Fitting an antibody to an EVE domain-containing protein

The site on this EVE domain-containing protein from Alphaproteobacteria poses a mixed chemical problem. Nonpolar side chains lie beside charged groups and exposed backbone, so a binder has to cover a greasy surface while replacing the hydrogen bonds that polar atoms lose when water leaves.

Target sequence: MSSAPRAWAGASTSSKSWAQPDGSTYWDGVRNYQAANNMKKMKKGEKAFLYHSVTEKQIVGVMEVTREYYPDHTDASGRFGMVDVKPLAPVTRFVTLAQIKTESKLEDLALVRQSRLSVLPIAATHWKILCKMAGMKT

Starting antibody Fv: VH: QVQLVQSGAEVKKPGASVKVSCKAFGYTFTSFLIHWVRQAPGQGLEWVGWIFANNGLTNYAQKFQGRVTMTRDTSISTAYMELSRLRSDDTAVYYCARPGFFGRYLDIWGQGTMVTVSS VL: DIQMTQSPSSVSASVGDRVTIACRASESISNNLNWYQQRPGKAPQLLIYAASNLQSGVPSRFSGSGSGTDFTLTINSLQPEDFATYYCQQGYSLRLTFGGGTKLEIK

Predicted starting complex, target first:
Amino acid sequence: MSSAPRAWAGASTSSKSWAQPDGSTYWDGVRNYQAANNMKKMKKGEKAFLYHSVTEKQIVGVMEVTREYYPDHTDASGRFGMVDVKPLAPVTRFVTLAQIKTESKLEDLALVRQSRLSVLPIAATHWKILCKMAGMKT
Amino acid sequence: QVQLVQSGAEVKKPGASVKVSCKAFGYTFTSFLIHWVRQAPGQGLEWVGWIFANNGLTNYAQKFQGRVTMTRDTSISTAYMELSRLRSDDTAVYYCARPGFFGRYLDIWGQGTMVTVSS
Amino acid sequence: DIQMTQSPSSVSASVGDRVTIACRASESISNNLNWYQQRPGKAPQLLIYAASNLQSGVPSRFSGSGSGTDFTLTINSLQPEDFATYYCQQGYSLRLTFGGGTKLEIK
């Protein structure tokens, strides 16, 4: 079951900096236990859509997980962790939340149903639909 | 600190090819796209295409498909645009520009390279 | 590809005037509309990104508005340095497209 790479989506603001020398960055700031539990399941090499939340509300690119779950240095409580990701490919067209909400084949997608969930798994069928909307190959 | 520096002006005859270079400074070259945009004298801006410096993937405007080739050399942080079978209406300033990875606004522009095609 | 229609193609105005430039997209681009200023002999410079956000260092007399297909750039109280050509550009698609430009000339 877990031998094939899983697909994910992660929400972040547009202000995140790509500061590390290998082009990766840490995905910090998760403070929801469901999102943290999803993040703990991510494996190195798995793909994730990057969703720019708040003002843009759109999928902008595909990332690859480069470091599995570890303590989030920005969390003073010590309760939450993060993963590292690197950019893998930009999308050809942004996919807005409004567009996602009008697609009936995506109605069960957690990005639509759980708007505050910053890290979620993406079913293979949803991944294919989102890639097509973004003008990308799977 | 972040900047794009282009090769110098070129004068070419119809039917020839031109290759313009764009060297990146002050950022991780392989993490970003490079767009090429041209401007004929007295005319507007026209998108030519992009290259992803990471893997060399390209996308070209339909008008240039079959005549343009975009490449990069990651060892020297340099992108190239080659335009073949030149015609007089290819006379333009050719710009390279970089977006942010997460934005599609072009906030870093090269100085431009004038390409003149005349018989 | 997404077509961008910019109007007017030119505007004559005086220092101190207010000028509005329009840009229309052939399909919804949400807020993914950027504005550039180009002075003669220079590369374009970003003024506004994502419809309404001023780039760092851009004077507050510039403002942008709109969403979907219809966008405007407004310049309040024109200054001598504002006489230039202005371009809109959609960033919804990686296949970028520009408006035809608006040349702002001194009356």
């Amino acid at each position: 079951m877990s031998s094939a790479p899983r697909a994910w989506a992660g929400a972040s603001t547009s202000s995140k900096s790509w500061a590390q020398p290998d082009g990766s960055t840490y995905w910090d700031g998760v403070r929801n236990y469901q999102a943290a539990n999803n993040m703990k399941k991510m494996k190195k090499g798995e793909k994730a859509f990057l969703y720019h939340s708040v003002t843009e509300k759109q999928i902008v690119g595909v990332m690859e997980v480069t470091r599995e779950y570890y303590p989030d240095h920005t969390d003073a409580s010590g309760r939450f962790g993060m993963v590292d990701v690197k950019p893998l490919a930009p999308v050809t067209r942004f996919v807005t939340l409004a567009q996602i909400k009008t697609e009936s084949k995506l109605e069960d997608l957690a990005l639509v149903r759980q708007s505050r969930l910053s890290v979620l798994p993406i079913a293979a069928t949803h991944w294919k639909i989102l890639c097509k909307m973004a003008g990308m190959k799977t | 600190q972040v900047q794009l520096v282009q090769s110098g002006a070129e004068v070419k005859k119809p039917g020839a090819s031109v290759k313009v270079s764009c060297k990146a400074f002050g950022y991780t070259f392989t993490s970003f796209l490079i767009h090429w945009v041209r401007q004929a004298p007295g005319q507007g801006l026209e998108w030519v295409g992009w290259i992803f410096a990471n893997n060399g993937l390209t996308n070209y405007a339909q008008k240039f498909q079959g005549r343009v080739t975009m490449t990069r050399d990651t060892s020297i942080s340099t992108a190239y645009m080659e335009l073949s079978r030149l015609r007089s209406d290819d006379t333009a300033v050719y710009y390279c520009a970089r977006p942010g990875f997460f934005g599609r606004y072009l906030d870093i522009w090269g100085q431009g390279t004038m390409v003149t095609v005349s018989s | 590809d997404i077509q961008m229609t910019q109007s007017p193609s030119s505007v004559s105005a005086s220092v101190g005037d207010r000028v509005t430039i329009a840009c229309r997209a052939s399909e919804s681009i949400s807020n993914n509309l950027n504005w550039y200023q180009q002075r003669p002999g220079k590369a374009p410079q970003l003024l506004i990104y994502a419809a309404s956000n001023l780039q760092s260092g851009v004077p507050s007399r510039f403002s942008g508005s709109g969403s979907g297909t219809d966008f405007t750039l407004t310049i309040n109280s024109l200054q001598p340095e504002d006489f230039a050509t202005y371009y809109c550009q959609q960033g919804y698609s990686l296949r970028l497209t520009f408006g035809g430009g608006t040349k702002l000339e001194i009356k």

All structures and binding outcomes here are computed predictions, untested by experiment. Numbering is sequential along each chain, with no antibody numbering scheme. Binder residues carry VH or VL, and unprefixed residues belong to the target.

Trial 1. L to Y at VH position 33 (CDR-H1) is paired with N to P at VL position 32 (CDR-L1). Predicted affinity is greatly diminished versus the starting design, which remains the current lead. Originally, VH L33 rests against P90, while VL N32 hydrogen-bonds to Q58 and touches F94. The variant cannot be placed reliably. Tyrosine may crowd P90, and proline lacks the amide that meets Q58, but their effects cannot be separated.

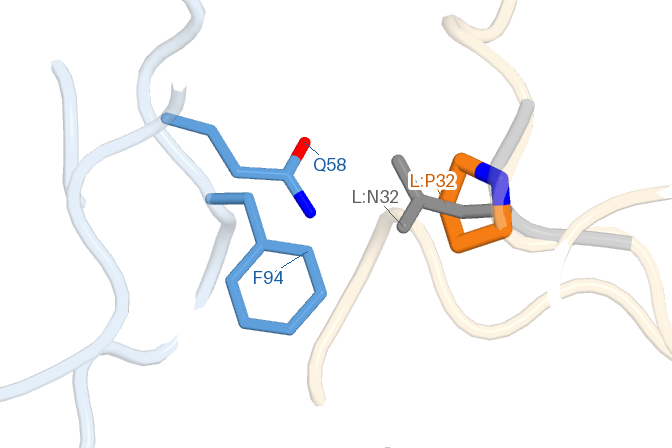
N to P at VL position 32 is laid onto the earlier pose, with the old side chain gray, the new one orange, and target Q58 and F94 blue. Only one of the repeated predictions is pictured each time, with dashes for its possible hydrogen bonds; a bond that most other predictions lack is treated as absent in the text.

Trial 2. F to L at VH position 102 (CDR-H3) accompanies Y to D at VL position 92 (CDR-L3). The predicted outcome for target engagement is a large loss. In the current lead, VH F102 covers L50 and V60. VL Y92 lies against R93 and F94 and hydrogen-bonds to Q99 and the F94 backbone. Both rings go at once and no dependable pose remains, so neither can yet take the blame.

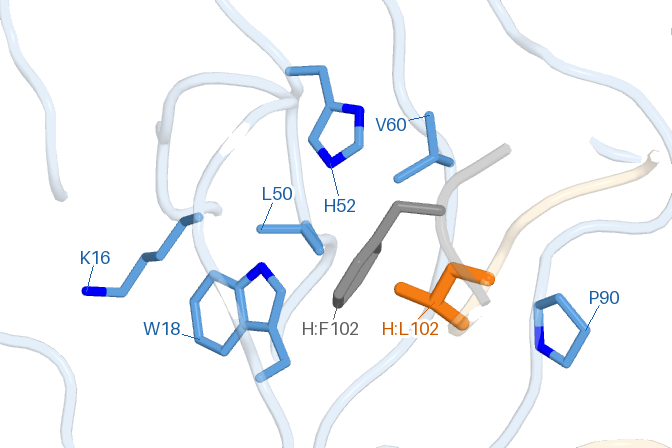
F to L at VH position 102 is shown with target W18, L50, V60 and P90.

Trial 3. For L to Q at VH position 57 (CDR-H2) with S to N at VL position 93 (CDR-L3), the computed binding outlook is likely negative. VH L57 has no stable contact, and VL S93 only grazes T92 and R93. The variant's placement is uncertain, and these sparse contacts do not explain the decline.

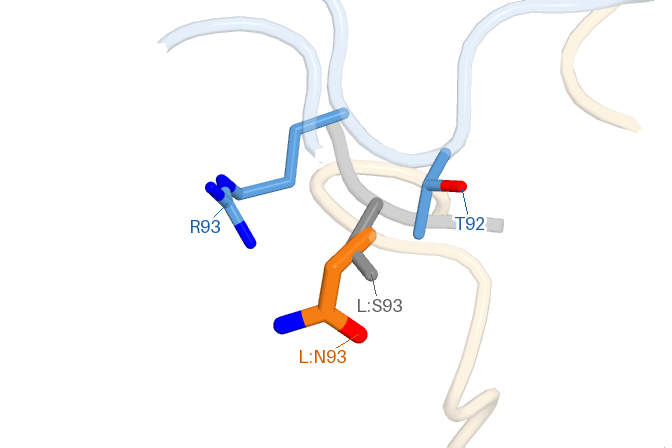
S to N at VL position 93 appears beside target T92 and R93.

Trial 4. Given F to L at VH position 102 alone, binding is expected to be greatly diminished. The ring against L50 and V60 is gone, and the model finds no convincing pose. Leucine is hydrophobic too, so this strand surface probably needs phenylalanine's size or flat shape. This substitution could by itself account for trial 2.

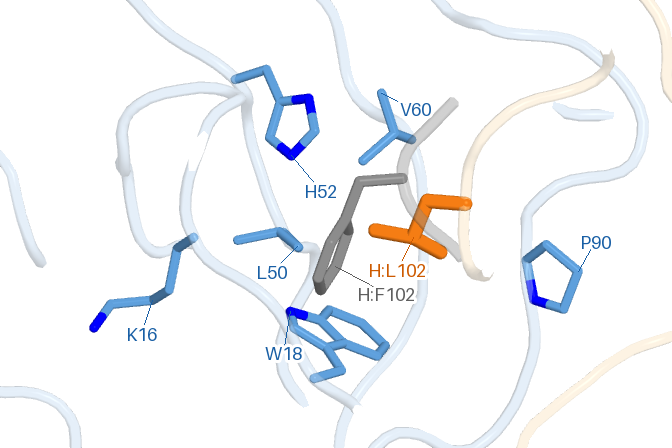
F to L at VH position 102 is drawn among target L50, H52 and V60.

Trial 5. F to M at VH position 101 joins F to S at VH position 102. Predicted affinity falls far below that of the current lead. These neighboring CDR-H3 rings normally meet nonpolar partners, P87 for the first and L50 and V60 for the second. The new contacts cannot be established. Small, polar serine seems a poor cover for that patch, while methionine's own effect is unknown.

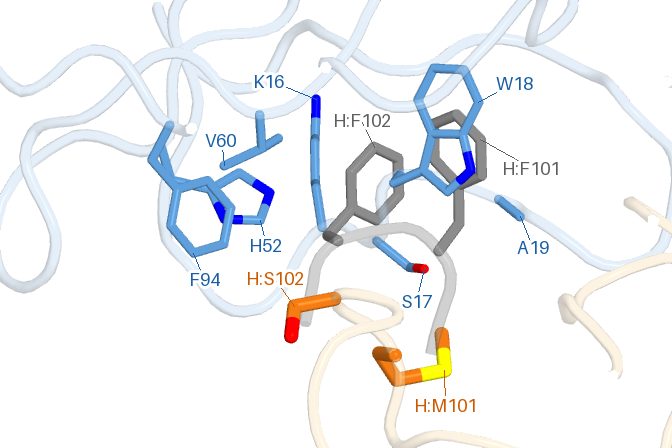
F to M at VH position 101 and F to S at VH position 102 appear with target W18, H52 and V60.

Trial 6. The modelled outcome of F to I at VH position 102 is a large loss of engagement. Packing against L50 and V60 gives way to an unresolved binding mode. Isoleucine branches closer to the backbone than leucine yet also fares badly, which suggests that neither aliphatic shape can stand in for the ring.

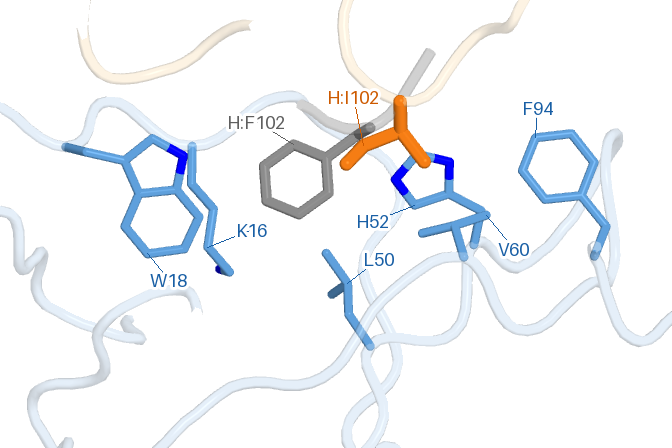
F to I at VH position 102 is shown near target L50, V60 and F94.

Trial 7. For F to L at VH position 102 with R to D at VH position 104, the predicted binding outlook is strongly negative. VH R104, also in CDR-H3, hydrogen-bonds to the V91 backbone and leans on F94. Aspartate is shorter and cannot donate that bond. However, the variant has no trustworthy pose, and the leucine is already sufficient for a large drop.

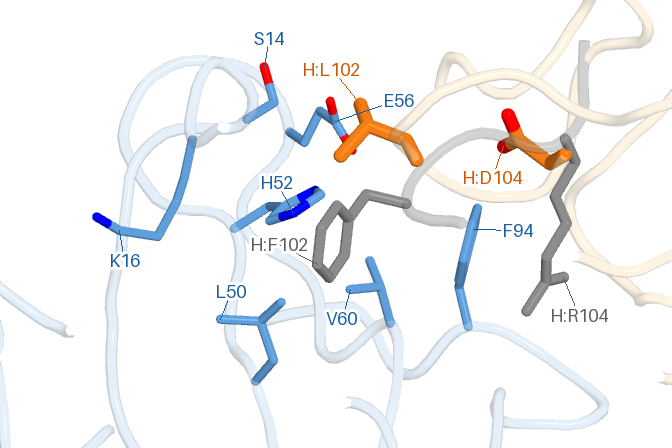
F to L at VH position 102 and R to D at VH position 104 are overlaid on the earlier pose with target L50, E56, V60 and F94.

Trial 8. Given R to I at VH position 104 and Y to F at VL position 92, the model expects much weaker binding. Both original residues touch F94. Isoleucine cannot make arginine's bond to the V91 backbone, and phenylalanine lacks tyrosine's hydrogen-bonding hydroxyl. Lost polar contacts are a plausible cause, but the pose is uncertain and neither substitution is tested alone.

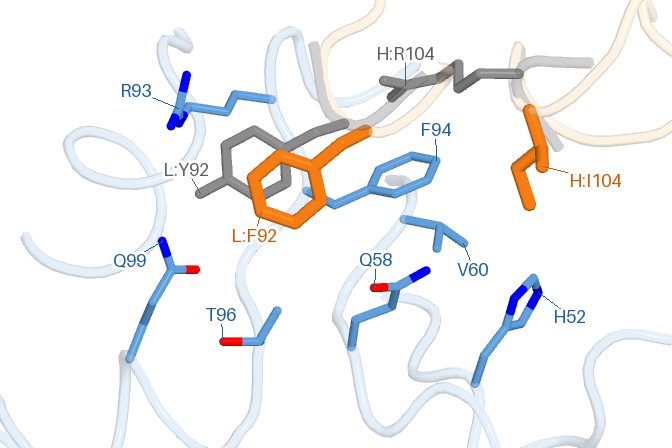
R to I at VH position 104 and Y to F at VL position 92 appear with target R93, F94 and Q99.

Trial 9. With G to R at VH position 103 (CDR-H3), predicted affinity improves over the current lead. Glycine makes no lasting contact, whereas arginine lies against H52, hydrogen-bonds to it and forms a salt bridge with E56. Elsewhere, VH F52 leaves P90. The gain may come from the added contacts or from replacing a flexible glycine and so steadying the loop. This variant becomes the current lead.

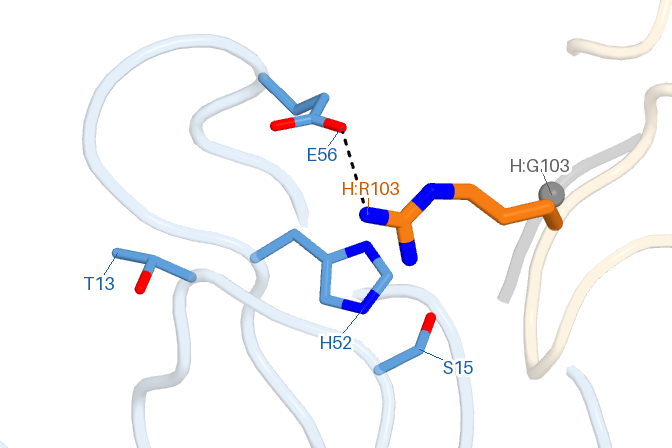
G to R at VH position 103 is drawn with target T13, S15, H52 and E56.

Trial 10. The predicted outcome of F to L at VH position 102, now beside VH R103, is a large loss of engagement. In the current lead, the ring reaches L50, V60, G61, M63, P87 and P90. Leucine keeps only V60. This shrunken footprint supports the inference that a broad ring spans the patch in a way smaller side chains cannot.

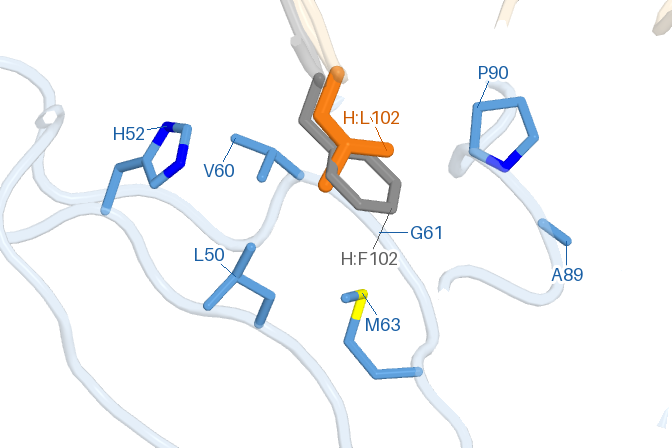
F to L at VH position 102 is shown among target L50, V60, G61, M63 and P90.

Trial 11. For S to R at VH position 31 (CDR-H1) with N to G at VH position 54 (CDR-H2), the computed binding outlook is likely negative. Serine only brushes A19, G23 and P87. Arginine presses against G23 and P87 and hydrogen-bonds to the D22 backbone, but brings its positive charge near K86. Glycine gives up asparagine's bond to the D22 backbone, and VH F52 loses L88. Repulsion and lost contacts may together outweigh the additions.

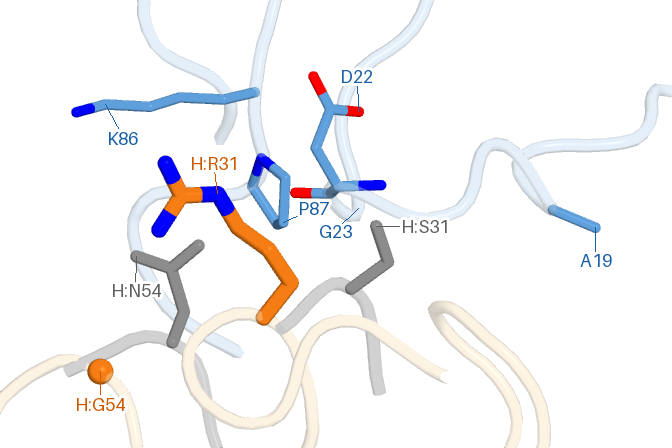
S to R at VH position 31 and N to G at VH position 54 appear with target D22, G23, K86 and P87.

Trial 12. Given F to V at VH position 101 and Y to M at VL position 92, binding is expected to improve. Valine nestles against W18 and P87, where phenylalanine merely skims H52 and P87. Methionine loses tyrosine's contacts with R93 and Q99 but keeps the packing and main-chain pairing with F94. VH F102 trades P90 for W18, VH F52 shifts from P87 to P90, and VH T28 meets G23. The compact valine may seat CDR-H3 better, though the credit cannot be divided. Both substitutions are carried forward.

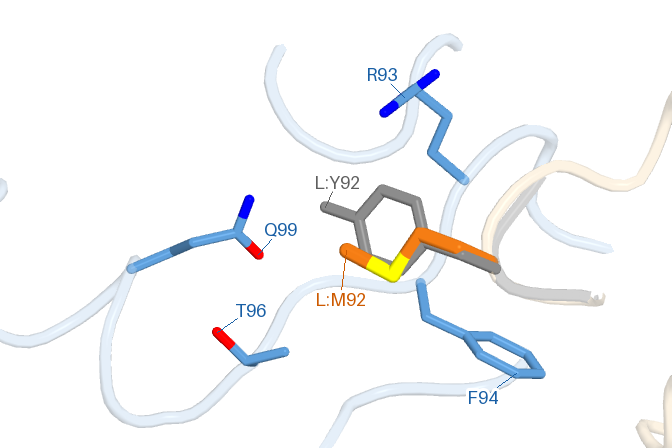
Y to M at VL position 92 is drawn with target R93, F94, T96 and Q99.

Trial 13. With S to I at VH position 31 and M to Q at VL position 92, predicted affinity is roughly retained. Isoleucine exchanges serine's hydrogen bond to the G23 backbone for packing against W18 and G23, still touching P87, while VH T28 loses G23. Glutamine keeps the main-chain pairing with F94 and swaps packing for a further bond to that backbone. These trades may balance, and the current lead stands.

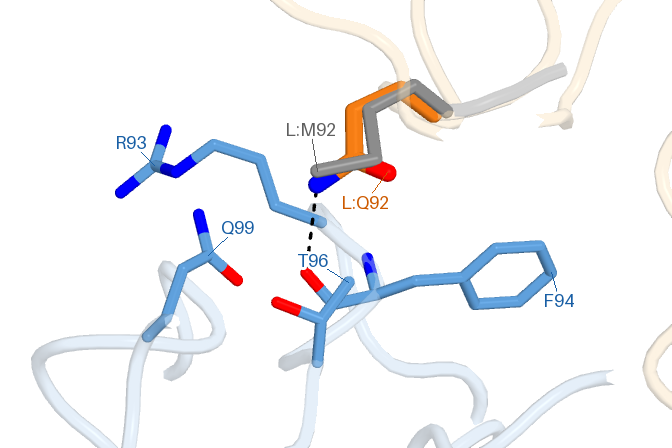
M to Q at VL position 92 appears beside target R93, F94, T96 and Q99.

Trial 14. P to A at VH position 99 (CDR-H3) comes with R to P at VL position 95 (CDR-L3). The modelled outcome for engagement is an improvement. Neither position holds a steady contact before or after. Elsewhere, VH F52 gains P87, VH L57 reaches A89, and VH N55 hydrogen-bonds to the L88 backbone. VH F52 and VL L94 release P90, and VH T28 leaves G23. Because proline restricts the backbone, altered loop shape is a plausible, indirect cause. Both substitutions enter the current lead.

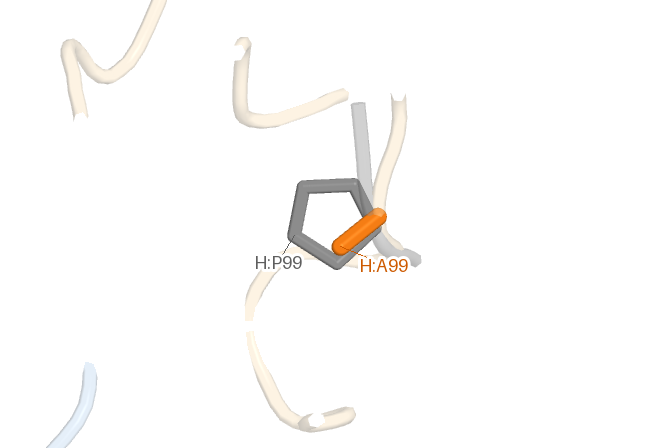
P to A at VH position 99 is shown with no target residue close enough to draw.

Trial 15. For R to D at VH position 103 with L to I at VL position 94 (CDR-L3), the predicted binding outlook is likely neutral. By now, VH R103 only grazes S15, H52 and E56, and aspartate makes no persistent contact. Isoleucine preserves leucine's packing and main-chain bond with T92. Tolerance of the charge reversal suggests that the earlier salt bridge is dispensable in this setting. Neither substitution is kept.

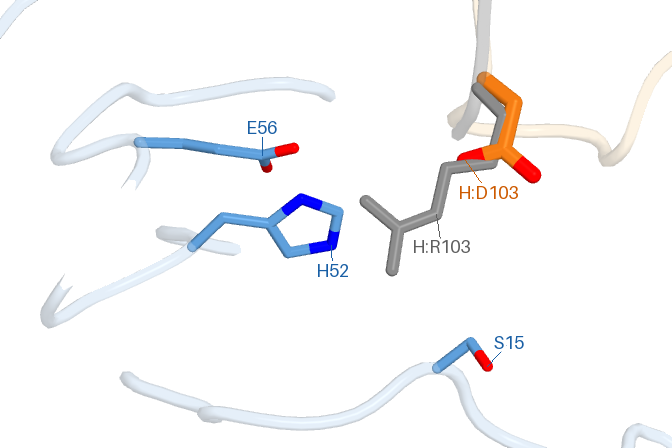
R to D at VH position 103 is drawn with target S15, H52 and E56.

The best design overall comes from trial 14 and is predicted to bind far better than the start. It carries VH A99, VH V101, VH R103, VL M92 and VL P95.

Final sequence: VH: QVQLVQSGAEVKKPGASVKVSCKAFGYTFTSFLIHWVRQAPGQGLEWVGWIFANNGLTNYAQKFQGRVTMTRDTSISTAYMELSRLRSDDTAVYYCARAGVFRRYLDIWGQGTMVTVSS VL: DIQMTQSPSSVSASVGDRVTIACRASESISNNLNWYQQRPGKAPQLLIYAASNLQSGVPSRFSGSGSGTDFTLTINSLQPEDFATYYCQQGMSLPLTFGGGTKLEIK

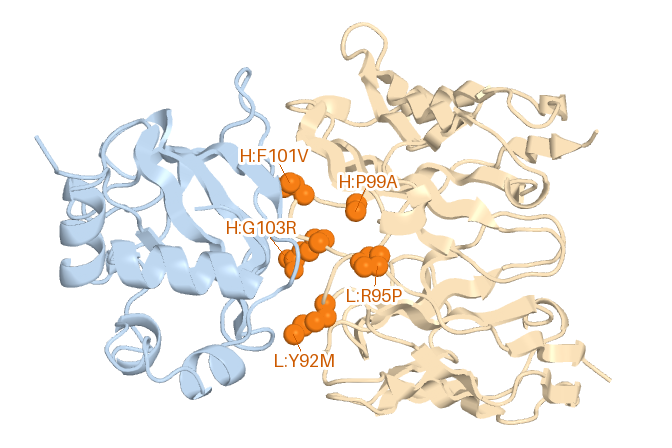
The whole final complex shows the target in pale blue and the binder in pale orange, with side chains that differ from the start as orange spheres.

The predictions most clearly favor phenylalanine at VH position 102, spread across the nonpolar patch that includes W18, L50, V60 and M63. They also favor hydrogen bonds along the target's exposed backbone: VH S31 to W18, VH N55 to L88, VH R104 to V91 and T92, VL L94 to T92, and VL M92 to F94. Those VL bonds use main-chain atoms, which may explain why the side chains can vary. VL E27 pairs with R93 and VL N32 bonds to Q58, though neither is tested alone.

Around this core, the favored design has a compact hydrophobic residue at VH position 101, something other than glycine at VH position 103, and alanine at VH position 99 together with proline at VL position 95. The predictions argue strongly against smaller aliphatic or polar residues at VH position 102. More tentatively, from paired substitutions, they discourage removing VH R104 or placing positive charge beside K86.